The chemical problem at this site is that it mixes very different surfaces in a small space. A row of arginines runs beside a greasy patch of leucine and proline, and a neighbouring helix carries acidic side chains with yet another arginine among them. A binder has to cover the nonpolar part while accommodating charges of both signs.

The target is a TusA family sulfurtransferase from Sphingomonadales: MPCQAINIDARGLRCPLPALRLARAVRENGPGTYSLAADDPAATLDIPALCAERGWHLTAAGEGVFHVTVPLSPNSPSA

The starting binder is an antibody Fv: VH: EVQLVESGGGLIQPGGSLRLSCVVSGFTISSYVMSWIRQAPGKGLEWVSVITRTGSTNYADSVKGRFTISRDSSQNTLYLQMNSLRAEDTAVYYCARLRDGFDAWGQGTLVTVSS VL: DIQMTQSPSPLSASVGDRVTITCQASQDVSDEVNWYQQKPGKAPKLLIHDASYLQAGVPSRFSGSGSGTDFTFTISSLQPEDIATYYCQQIGYLPFTFGGGTKVEIK

Folding the sequences together gives this model.
């Protein structure tokens, strides 16, 4: 069973930094659930775009928090 | 095959303006974070500017207010508008794609600012 | 701004030598350090991202390590084609900053 989401605190960072922090965390930790805190208004567009490009599922977003699920398969994003 | 090709460099007097272009192929420019990085002759690398996937921009303090990064997704082209040029802006200017690091670079275009 | 202090510069070594280049950040940048190779007249080439991750197609003699403020780049057995200038770069904070470079030469 999944034990915990990996928390990434990118508050105070301007884009593209929140997206870079998420991408690094995923590379280091692999498939699983991530919670990213980011308060640059541009992150509301940049994080969904990264997730779409990489095939990661943005499962919730609001009030500067992004919940992302990275699947086991590295192949195509969902249609 | 990923390819980035810069153009628009040249000799200009201080106070002048130039626009650099970077035409990319092998990927869609708006799907990646793109940047300009420069290198003065015989010197090291200096980051200049970044544009995010959604069009937000950031700049090095040395160029803020004088340089503008932009792109045209329909032409798959990145731009750098350089105004109020100074001698210290003399450099080879590289266009680069940022993923986990700057993993794709053009060959650069030389800008010389001299009286 | 985060300063990246790179040493040694320059560096002379023989073919087959182990080459070590260090980079010190003025603040903690976690793993957010990349290493680039630049040959004369050419654009830089990314070798290592996030301190230790080798780019696809880069020979395994190249490696990197470190976290926080102290980072090391190593060529385990120097080859003639490795003559180049090497740069570290932090991308943990804006502005992104590079080290001053280490020119590696063959004795």
């Amino acid at each position: 069973m999944p034990c915990q989401a990996i928390n990434i605190d990118a508050r105070g960072l301007r884009c593209p930094l929140p997206a870079l922090r998420l991408a690094r965390a995923v590379r280091e930790n692999g498939p699983g659930t991530y919670s990213l805190a980011a308060d640059d208004p541009a992150a509301t567009l940049d994080i969904p775009a990264l997730c779409a490009e990489r095939g990661w599922h943005l499962t919730a977003a609001g009030e500067g928090v992004f919940h992302v699920t990275v699947p086991l398969s590295p192949n195509s994003p969902s249609a | 095959e990923v390819q980035l090709v810069e153009s628009g460099g040249g000799l200009i007097q201080p106070g002048g303006s130039l626009r650099l272009s970077c035409v990319v192929s092998g990927f869609t420019i708006s799907s990646y974070v793109m940047s300009w990085i420069r290198q003065a002759p015989g010197k090291g690398l200096e980051w200049v500017s970044v544009i995010t996937r959604t069009g937000s921009t950031n700049y090095a303090d040395s160029v803020k207010g004088r340089f503008t990064i932009s792109r045209d997704s329909s032409q798959n082209t990145l731009y750098l508008q350089m105004n109020s040029l100074r001698a210290e802006d003399t450099a080879v200017y590289y266009c680069a794609r940022l993923r986990d690091g700057f993993d794709a670079w053009g060959q650069g275009t030389l800008v010389t600012v001299s009286s | 701004d985060i300063q990246m202090t790179q040493s040694p510069s320059p560096l002379s070594a023989s073919v087959g030598d182990r080459v070590t280049i260090t980079c010190q950040a003025s603040q903690d940048v976690s793993d957010e350090v990349n290493w680039y190779q630049q040959k004369p007249g050419k654009a830089p080439k990314l070798l290592i991202h996030d301190a230790s991750y080798l780019q696809a197609g880069v020979p395994s003699r190249f490696s990197g390590s470190g976290s926080g403020t102290d980072f090391t780049f190593t060529i385990s057995s120097l080859q003639p084609e490795d003559i180049a200038t090497y740069y570290c770069q932090q991308i943990g904070y804006l502005p992104f900053t590079f080290g001053g470079g280490t020119k590696v030469e063959i004795k």

All the structures here are computed models, so every effect on binding is a prediction and none is a measurement. Numbering runs sequentially along each chain, not by an antibody scheme. Binder residues are marked VH or VL, and unmarked residues belong to the target. Each design is built on the best so far, which I call the working design, and compared with it.

## Design 1: VH 99

If VH arginine 99 is changed to glutamate, predicted affinity rises sharply. The arginine, in CDR-H3, sits close to the target's Arg54, positive against positive. Glutamate turns that likely repulsion into a salt bridge. VH Thr52 and VH Thr54 also gain hydrogen bonds to Asp46, while VH Arg53 loses its packing on Leu50 and VL Tyr53 its packing on Arg27. This becomes the working design.

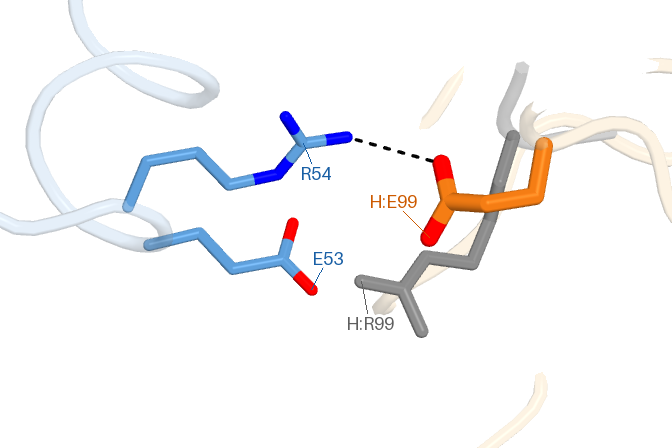
VH arginine 99 to glutamate beside Glu53 and Arg54, with the old side chain gray, the new one orange and target residues blue. Only one of the repeated predictions is pictured each time, with dashes for its possible hydrogen bonds; the description keeps to bonds found in a majority of the models.

## Design 2: VL 31 and 91

One would expect the variant with VL aspartate 31 to serine and VL isoleucine 91 to leucine to bind about as tightly as the working design. In CDR-L1, serine gives up a salt bridge with Arg24 but replaces an acid-to-acid approach to Glu28 with a hydrogen bond. In CDR-L3, the isoleucine only grazes Leu17, whereas leucine rests on Leu20. Gains and losses may cancel, and neither change is kept.

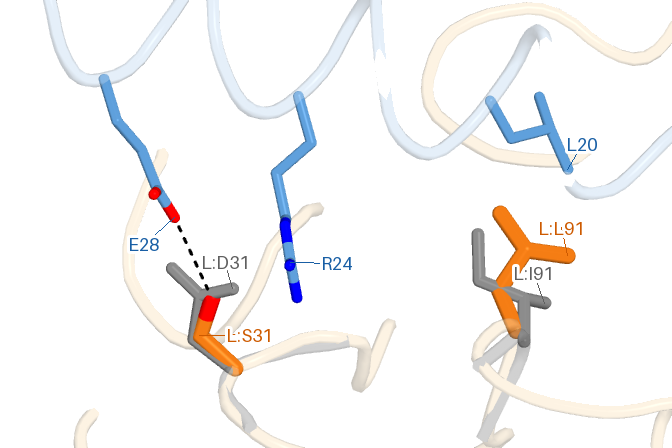
VL aspartate 31 to serine and VL isoleucine 91 to leucine, with Leu20, Arg24 and Glu28.

## Design 3: VH 52 and VL 32

Changing VH threonine 52 to valine and VL glutamate 32 to phenylalanine greatly weakens the modelled interaction. Valine still lies against Cys15, Pro16 and Asp46, but it has no hydroxyl to offer Asp46. The hydrogen bond from VH Thr54 to that aspartate goes too. The phenylalanine trades a salt bridge with Arg24 for packing against Arg21 and Arg24. Covering a carboxylate while removing its partners is usually costly, so I suspect the valine, though the pair cannot be separated here. Both are dropped.

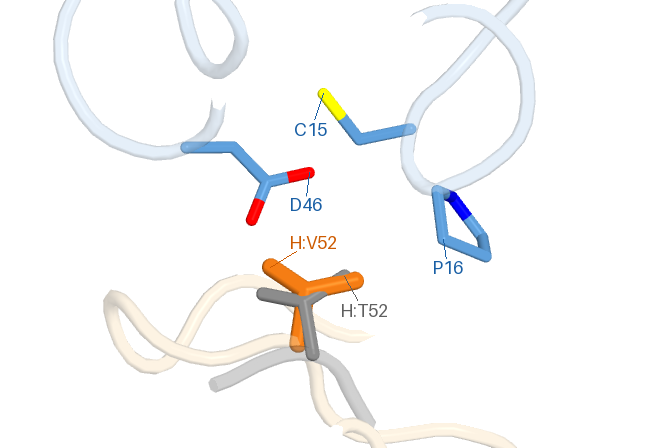
VH threonine 52 to valine, with Cys15, Pro16 and Asp46.

## Design 4: VH 33 and VL 32

With VH valine 33 to isoleucine and VL glutamate 32 to tyrosine, affinity will probably increase. The longer isoleucine in CDR-H1 keeps Pro16 and reaches Leu20. The tyrosine in CDR-L1 gives up the Arg24 salt bridge and lies against Arg21 and Arg24, whose long chains and flat guanidinium groups make good surfaces for a ring.

Elsewhere, VH Arg53 regains Leu50 but loses its salt bridge with Glu53, and VL Ser30 loses a hydrogen bond to Arg24. Both changes enter the working design. Since an aromatic ring is tolerated at VL 32, the valine looks the likelier culprit in design 3.

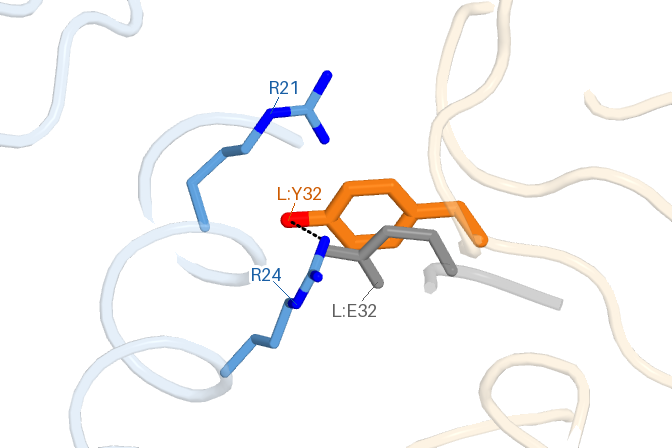
VL glutamate 32 to tyrosine, with Arg21 and Arg24.

## Design 5: VL 94

The VL leucine 94 to alanine variant is expected to bind more weakly than the working design. This CDR-L3 leucine packs against Arg14 and Leu17, and alanine can only brush Leu17. With nothing else changed, the simplest reading is that the lost nonpolar contact matters. The leucine stays.

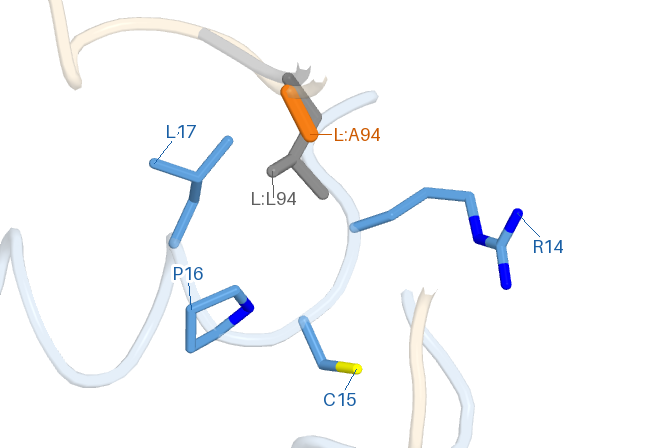
VL leucine 94 to alanine, with Arg14, Cys15, Pro16 and Leu17.

## Design 6: VH 58 and VL 32

Together, VH asparagine 58 to threonine and VL tyrosine 32 to arginine weaken the predicted interaction considerably. Threonine preserves the hydrogen bond from CDR-H2 to the Cys15 backbone. The arginine still touches Arg24, but it brings positive charge close to both Arg21 and Arg24 where there was a neutral ring. VH Arg53 also slips off Leu50. Repulsion is the most plausible explanation, and neither change is kept.

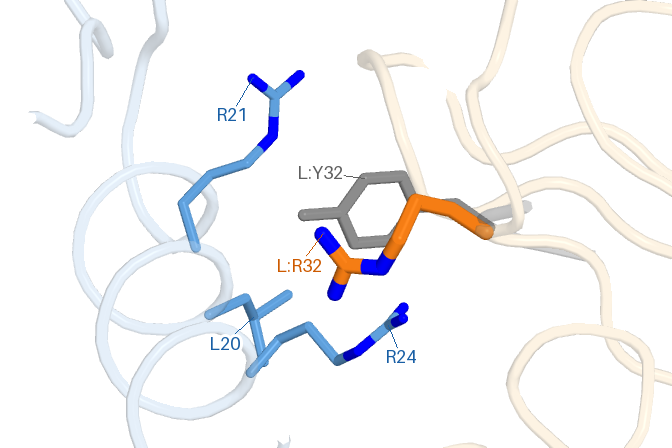
VL tyrosine 32 to arginine, with Leu20, Arg21 and Arg24.

## Design 7: VH 56

Change VH serine 56 to glycine and affinity will probably stay about where it is. The serine, in CDR-H2, rests on Cys15, which glycine hardly reaches. That small contact appears to contribute little, and the working design is unchanged.

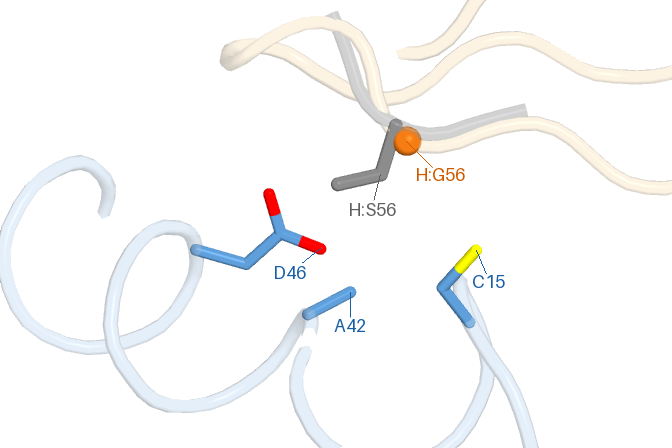
VH serine 56 to glycine, with Cys15, Ala42 and Asp46.

## Design 8: VH 50 and VL 32

One would expect much weaker binding from the variant with VH valine 50 to phenylalanine and VL tyrosine 32 to glutamine. The valine packs against Pro16 and the tyrosine against Arg21 and Arg24. After the changes the model cannot place the binder reliably, so there are no new contacts to interpret. Phenylalanine may be too large for the space by Pro16, but that is a guess. Both are discarded.

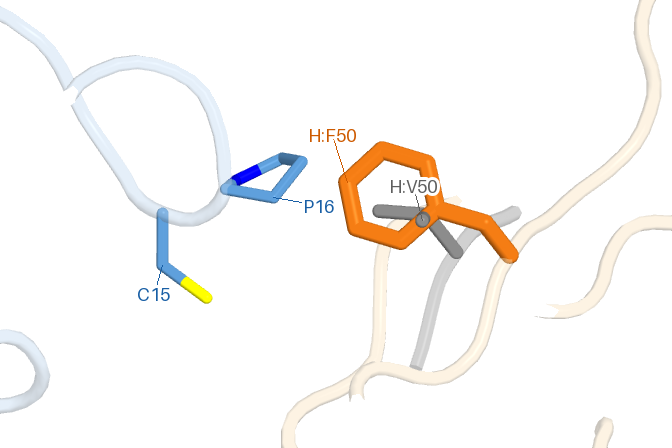
VH valine 50 to phenylalanine, with Cys15 and Pro16.

## Design 9: VH 58 and VL 50

Pairing VH asparagine 58 to valine with VL aspartate 50 to tyrosine weakens the computed interaction. Valine loses the hydrogen bond to the Cys15 backbone and makes only slight contact with Arg14 and Cys15. In CDR-L2, tyrosine exchanges a salt bridge with Arg27 for packing on Arg24. VH Thr52 and VH Thr54 also lose their hydrogen bonds to Asp46, suggesting that CDR-H2 sits less well. The blame cannot be assigned, and neither change stays.

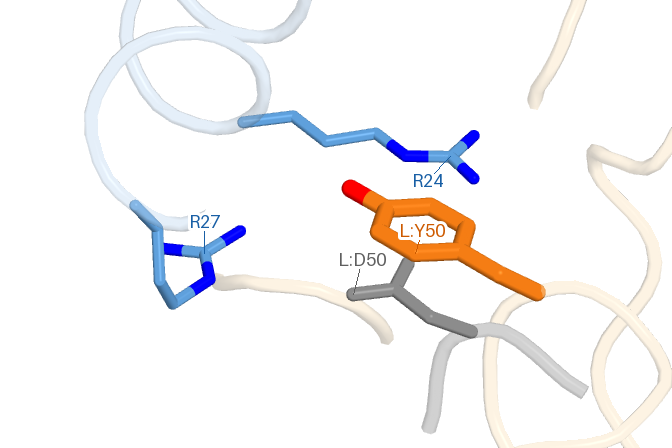
VL aspartate 50 to tyrosine, with Arg24 and Arg27.

## Design 10: VH 33 and VL 30

With VH isoleucine 33 to valine and VL serine 30 to glutamine, predicted affinity hardly moves. Valine holds Pro16 but no longer reaches Leu20. The serine has no consistent target contact, and glutamine just skims Arg21. This hints that VL Tyr32 supplies much of the gain in design 4, although the glutamine could be masking a loss. The working design keeps its isoleucine and serine.

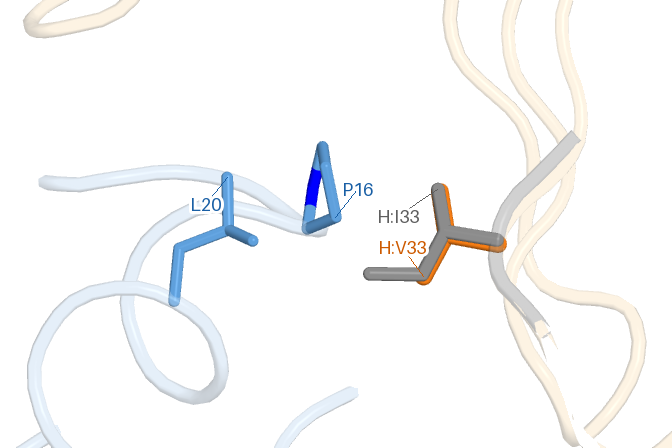
VH isoleucine 33 to valine, with Pro16 and Leu20.

## Design 11: VH 53 and VL 32

The variant with VH arginine 53 to proline and VL tyrosine 32 to arginine is expected to bind more weakly. Proline removes a positive charge near Arg54, but it also abandons Leu50 and finds no lasting contact. VL Arg32 again faces the like charges of Arg21 and Arg24, this time without packing on either. A new hydrogen bond from VH Ser56 to Asp46 evidently does not compensate. Neither change is adopted.

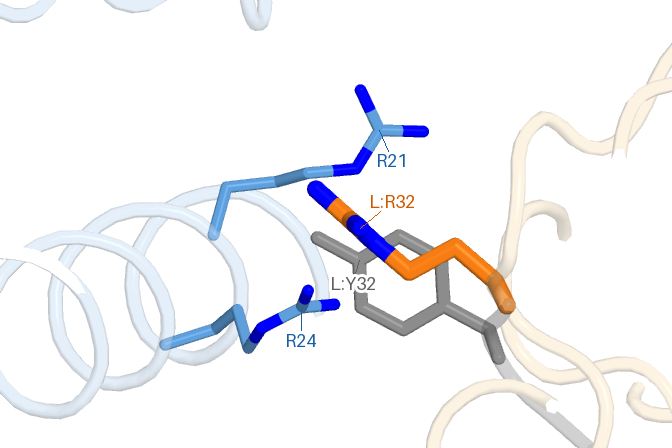
VL tyrosine 32 to arginine, with Arg21 and Arg24.

## Design 12: VH 56 and VL 49

Changing VH serine 56 to leucine and VL histidine 49 to lysine strongly weakens the modelled interaction. Leucine shifts this position's contact from Cys15 to Ala42. The framework histidine packs against Arg27, whereas lysine puts a positive charge next to it. VL Phe96 also loses contact with Pro16. Repulsion is a reasonable suspect again, though a greasy side chain near Asp46 may contribute. Both are dropped.

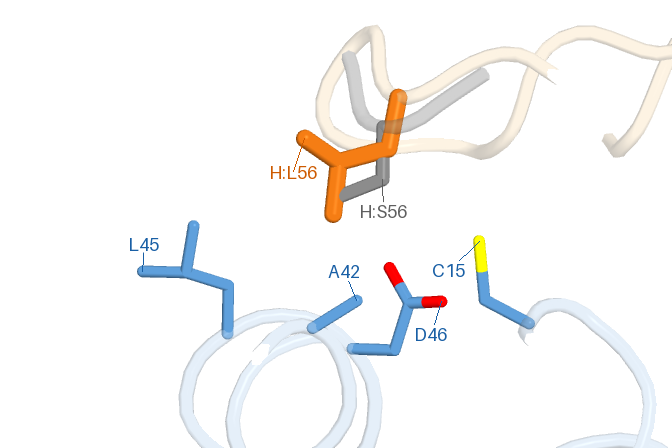
VH serine 56 to leucine, with Cys15, Ala42, Leu45 and Asp46.

## Design 13: VH 31

If VH serine 31 becomes arginine, affinity will probably stay put. The serine in CDR-H1 already hydrogen bonds to Glu53. Arginine packs against that glutamate and forms a salt bridge, while VH Asp100 loses packing on Arg27. The new ion pair may barely repay the cost of desolvating and ordering a long side chain. The serine remains.

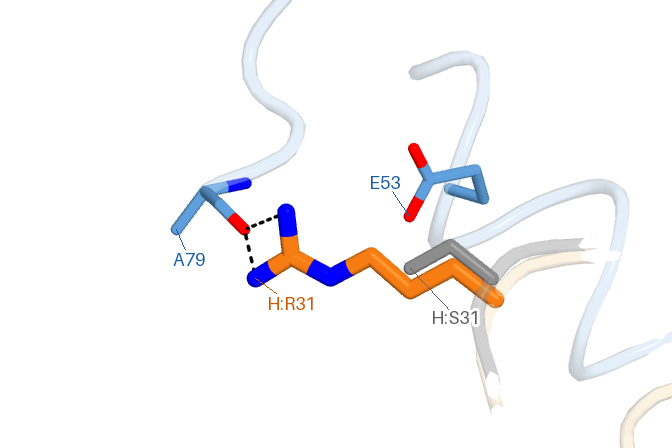
VH serine 31 to arginine, with Glu53 and Ala79.

## Design 14: VH 52 and VL 92

One would expect VH threonine 52 to glutamine, combined with VL glycine 92 to phenylalanine, to bind less tightly than the working design. Glutamine still touches Asp46 but loses the hydrogen bond to it, along with the packing on Cys15 and Pro16. The phenylalanine in CDR-L3 keeps its position's backbone hydrogen bond to Arg21 and adds packing there. The VH Glu99 salt bridge with Arg54 disappears, as does the VH Arg53 contact with Leu50. The losses on the VH side seem to outweigh the added ring, and neither change is kept.

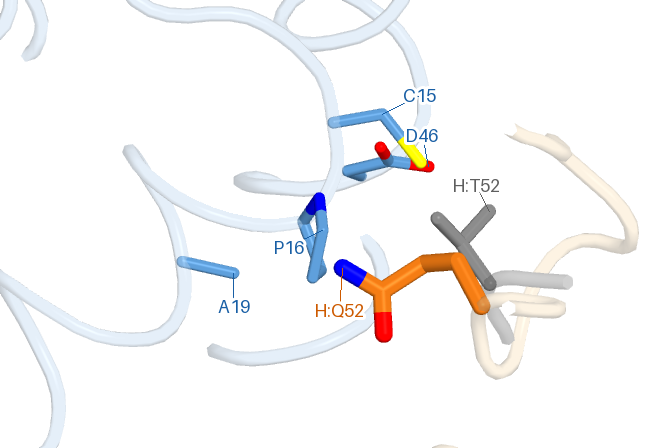
VH threonine 52 to glutamine, with Cys15, Pro16, Ala19 and Asp46.

## Design 15: VH 54 and 56

Changing VH threonine 54 to alanine and VH serine 56 to asparagine greatly strengthens the predicted interaction. Alanine gives up a hydrogen bond to Asp46 but packs against both Leu45 and Asp46. Asparagine leaves Cys15, settles against Ala42 and Asp46, and hydrogen bonds to the Ala42 backbone and to Asp46. VH Arg53 gains contact with Ala49.

An amide can reach and bridge polar groups in a way that glycine, serine and leucine cannot, and the smaller alanine may give it room. The credit belongs to the pair, and both join the working design.

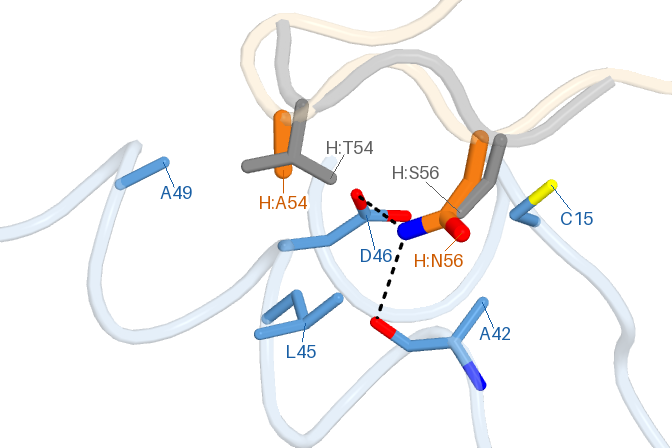
VH serine 56 to asparagine and VH threonine 54 to alanine, with Cys15, Ala42, Leu45, Asp46 and Ala49.

## Design 16: VL 93 and 94

With VL tyrosine 93 to isoleucine and VL leucine 94 to tyrosine, affinity will probably fall steeply. Isoleucine loses the tyrosine's packing on Leu13 and only grazes Leu17. The new VL Tyr94 keeps Arg14 and Pro16, leaves Leu17, and reaches Cys15, hydrogen bonding to its backbone.

Meanwhile VH Asn58 loses its own bond to that backbone, and VH Asn56 loses its bond to Ala42 and its packing on Asp46. The larger ring may be crowding CDR-H2. New hydrogen bonds from VL Tyr32 to Arg21 and from VL Tyr53 to Glu28 do not appear to make up for it, and both changes are dropped.

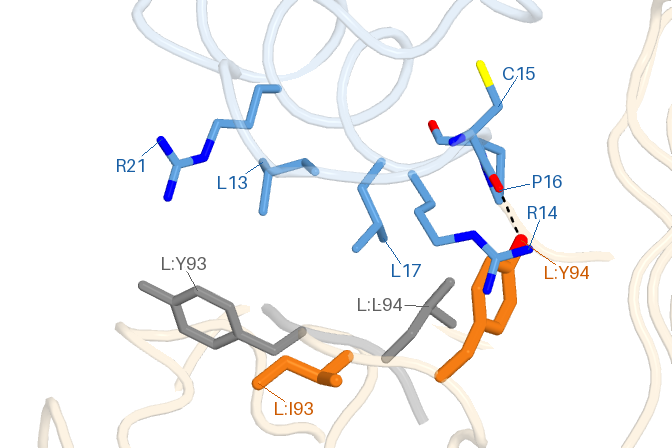
VL leucine 94 to tyrosine and VL tyrosine 93 to isoleucine, with Leu13, Arg14, Cys15, Pro16, Leu17 and Arg21.

## Design 17: VL 50

The VL aspartate 50 to valine variant is expected to bind about as tightly as the working design. The aspartate forms salt bridges with Arg24 and Arg27, while valine scarcely touches Arg24. VL Leu94 also loses Leu17, and VL Asp31 no longer sits close to Glu28. The contacts do not readily explain so little effect, though other acids nearby may cover for the missing one. The aspartate stays.

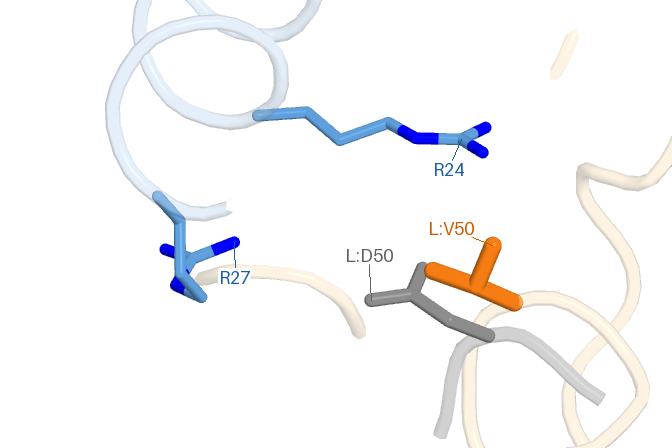
VL aspartate 50 to valine, with Arg24 and Arg27.

## Design 18: VH 54

Changing VH alanine 54 to glutamate greatly weakens the modelled interaction. Glutamate keeps Leu45 but moves from Asp46 to Ala49, and VH Asn56 loses its hydrogen bond to the Ala42 backbone. A long acidic side chain probably fits poorly between nonpolar residues and a target aspartate, and it seems to unsettle its neighbour. The alanine is retained.

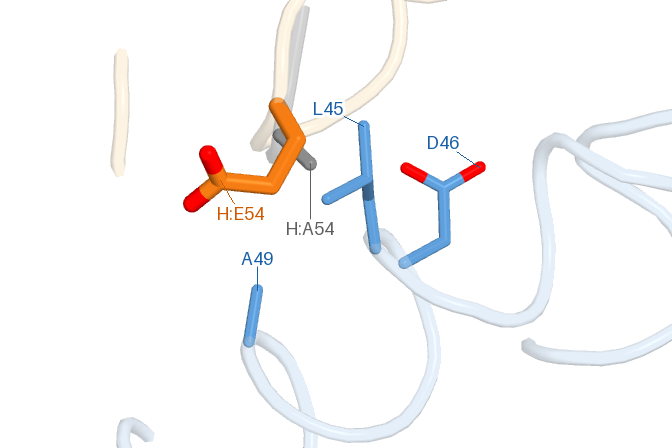
VH alanine 54 to glutamate, with Leu45, Asp46 and Ala49.

## The resulting binder

The best overall is design 15, which has a confidently modelled interface and is predicted to bind far better than the start. It carries VH Ile33, VH Ala54, VH Asn56, VH Glu99 and VL Tyr32.

Its sequence is: VH: EVQLVESGGGLIQPGGSLRLSCVVSGFTISSYIMSWIRQAPGKGLEWVSVITRAGNTNYADSVKGRFTISRDSSQNTLYLQMNSLRAEDTAVYYCARLEDGFDAWGQGTLVTVSS VL: DIQMTQSPSPLSASVGDRVTITCQASQDVSDYVNWYQQKPGKAPKLLIHDASYLQAGVPSRFSGSGSGTDFTFTISSLQPEDIATYYCQQIGYLPFTFGGGTKVEIK

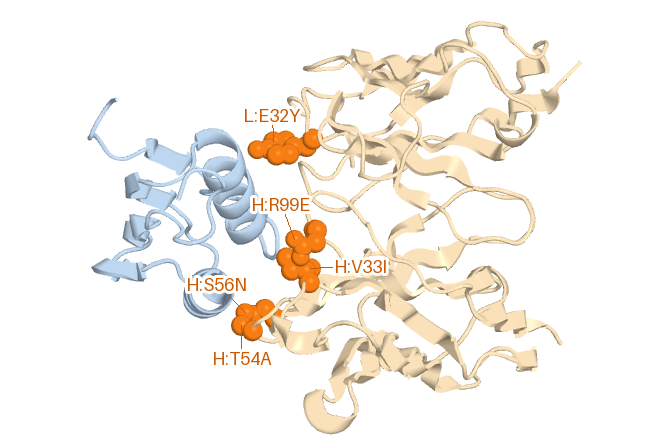
The whole final complex, with the target pale blue, the binder pale orange and the side chains that differ from the start as orange spheres.

## What this target wants

The predictions favor an acid at VH 99, opposite Arg54, which is the clearest gain from a single change. Around Asp46 they favor compact side chains with well-placed hydrogen bond donors: threonine at VH 52, and alanine at VH 54 paired with asparagine at VH 56. A polar residue at VH 58 keeps the bond to the Cys15 backbone.

Over the nonpolar patch they favor moderately sized aliphatic residues, with leucine at VL 94, valine at VH 50 and isoleucine or valine at VH 33. VL Tyr93 and VL Phe96 cover Leu13, Pro16 and Leu17. Against Arg21 and Arg24, the preferred residue is tyrosine at VL 32.

The models argue against positive charge facing the arginines at VH 99, VL 32 or VL 49, against glutamate at VH 54, and against trimming VL 94 to alanine. Large rings at VH 50 or VL 94 also look risky, although those, like the positive charges on VL, appear only alongside other changes. Salt bridges need judging individually, since adding one at VH 31 or removing those at VL 50 leaves predicted binding about the same.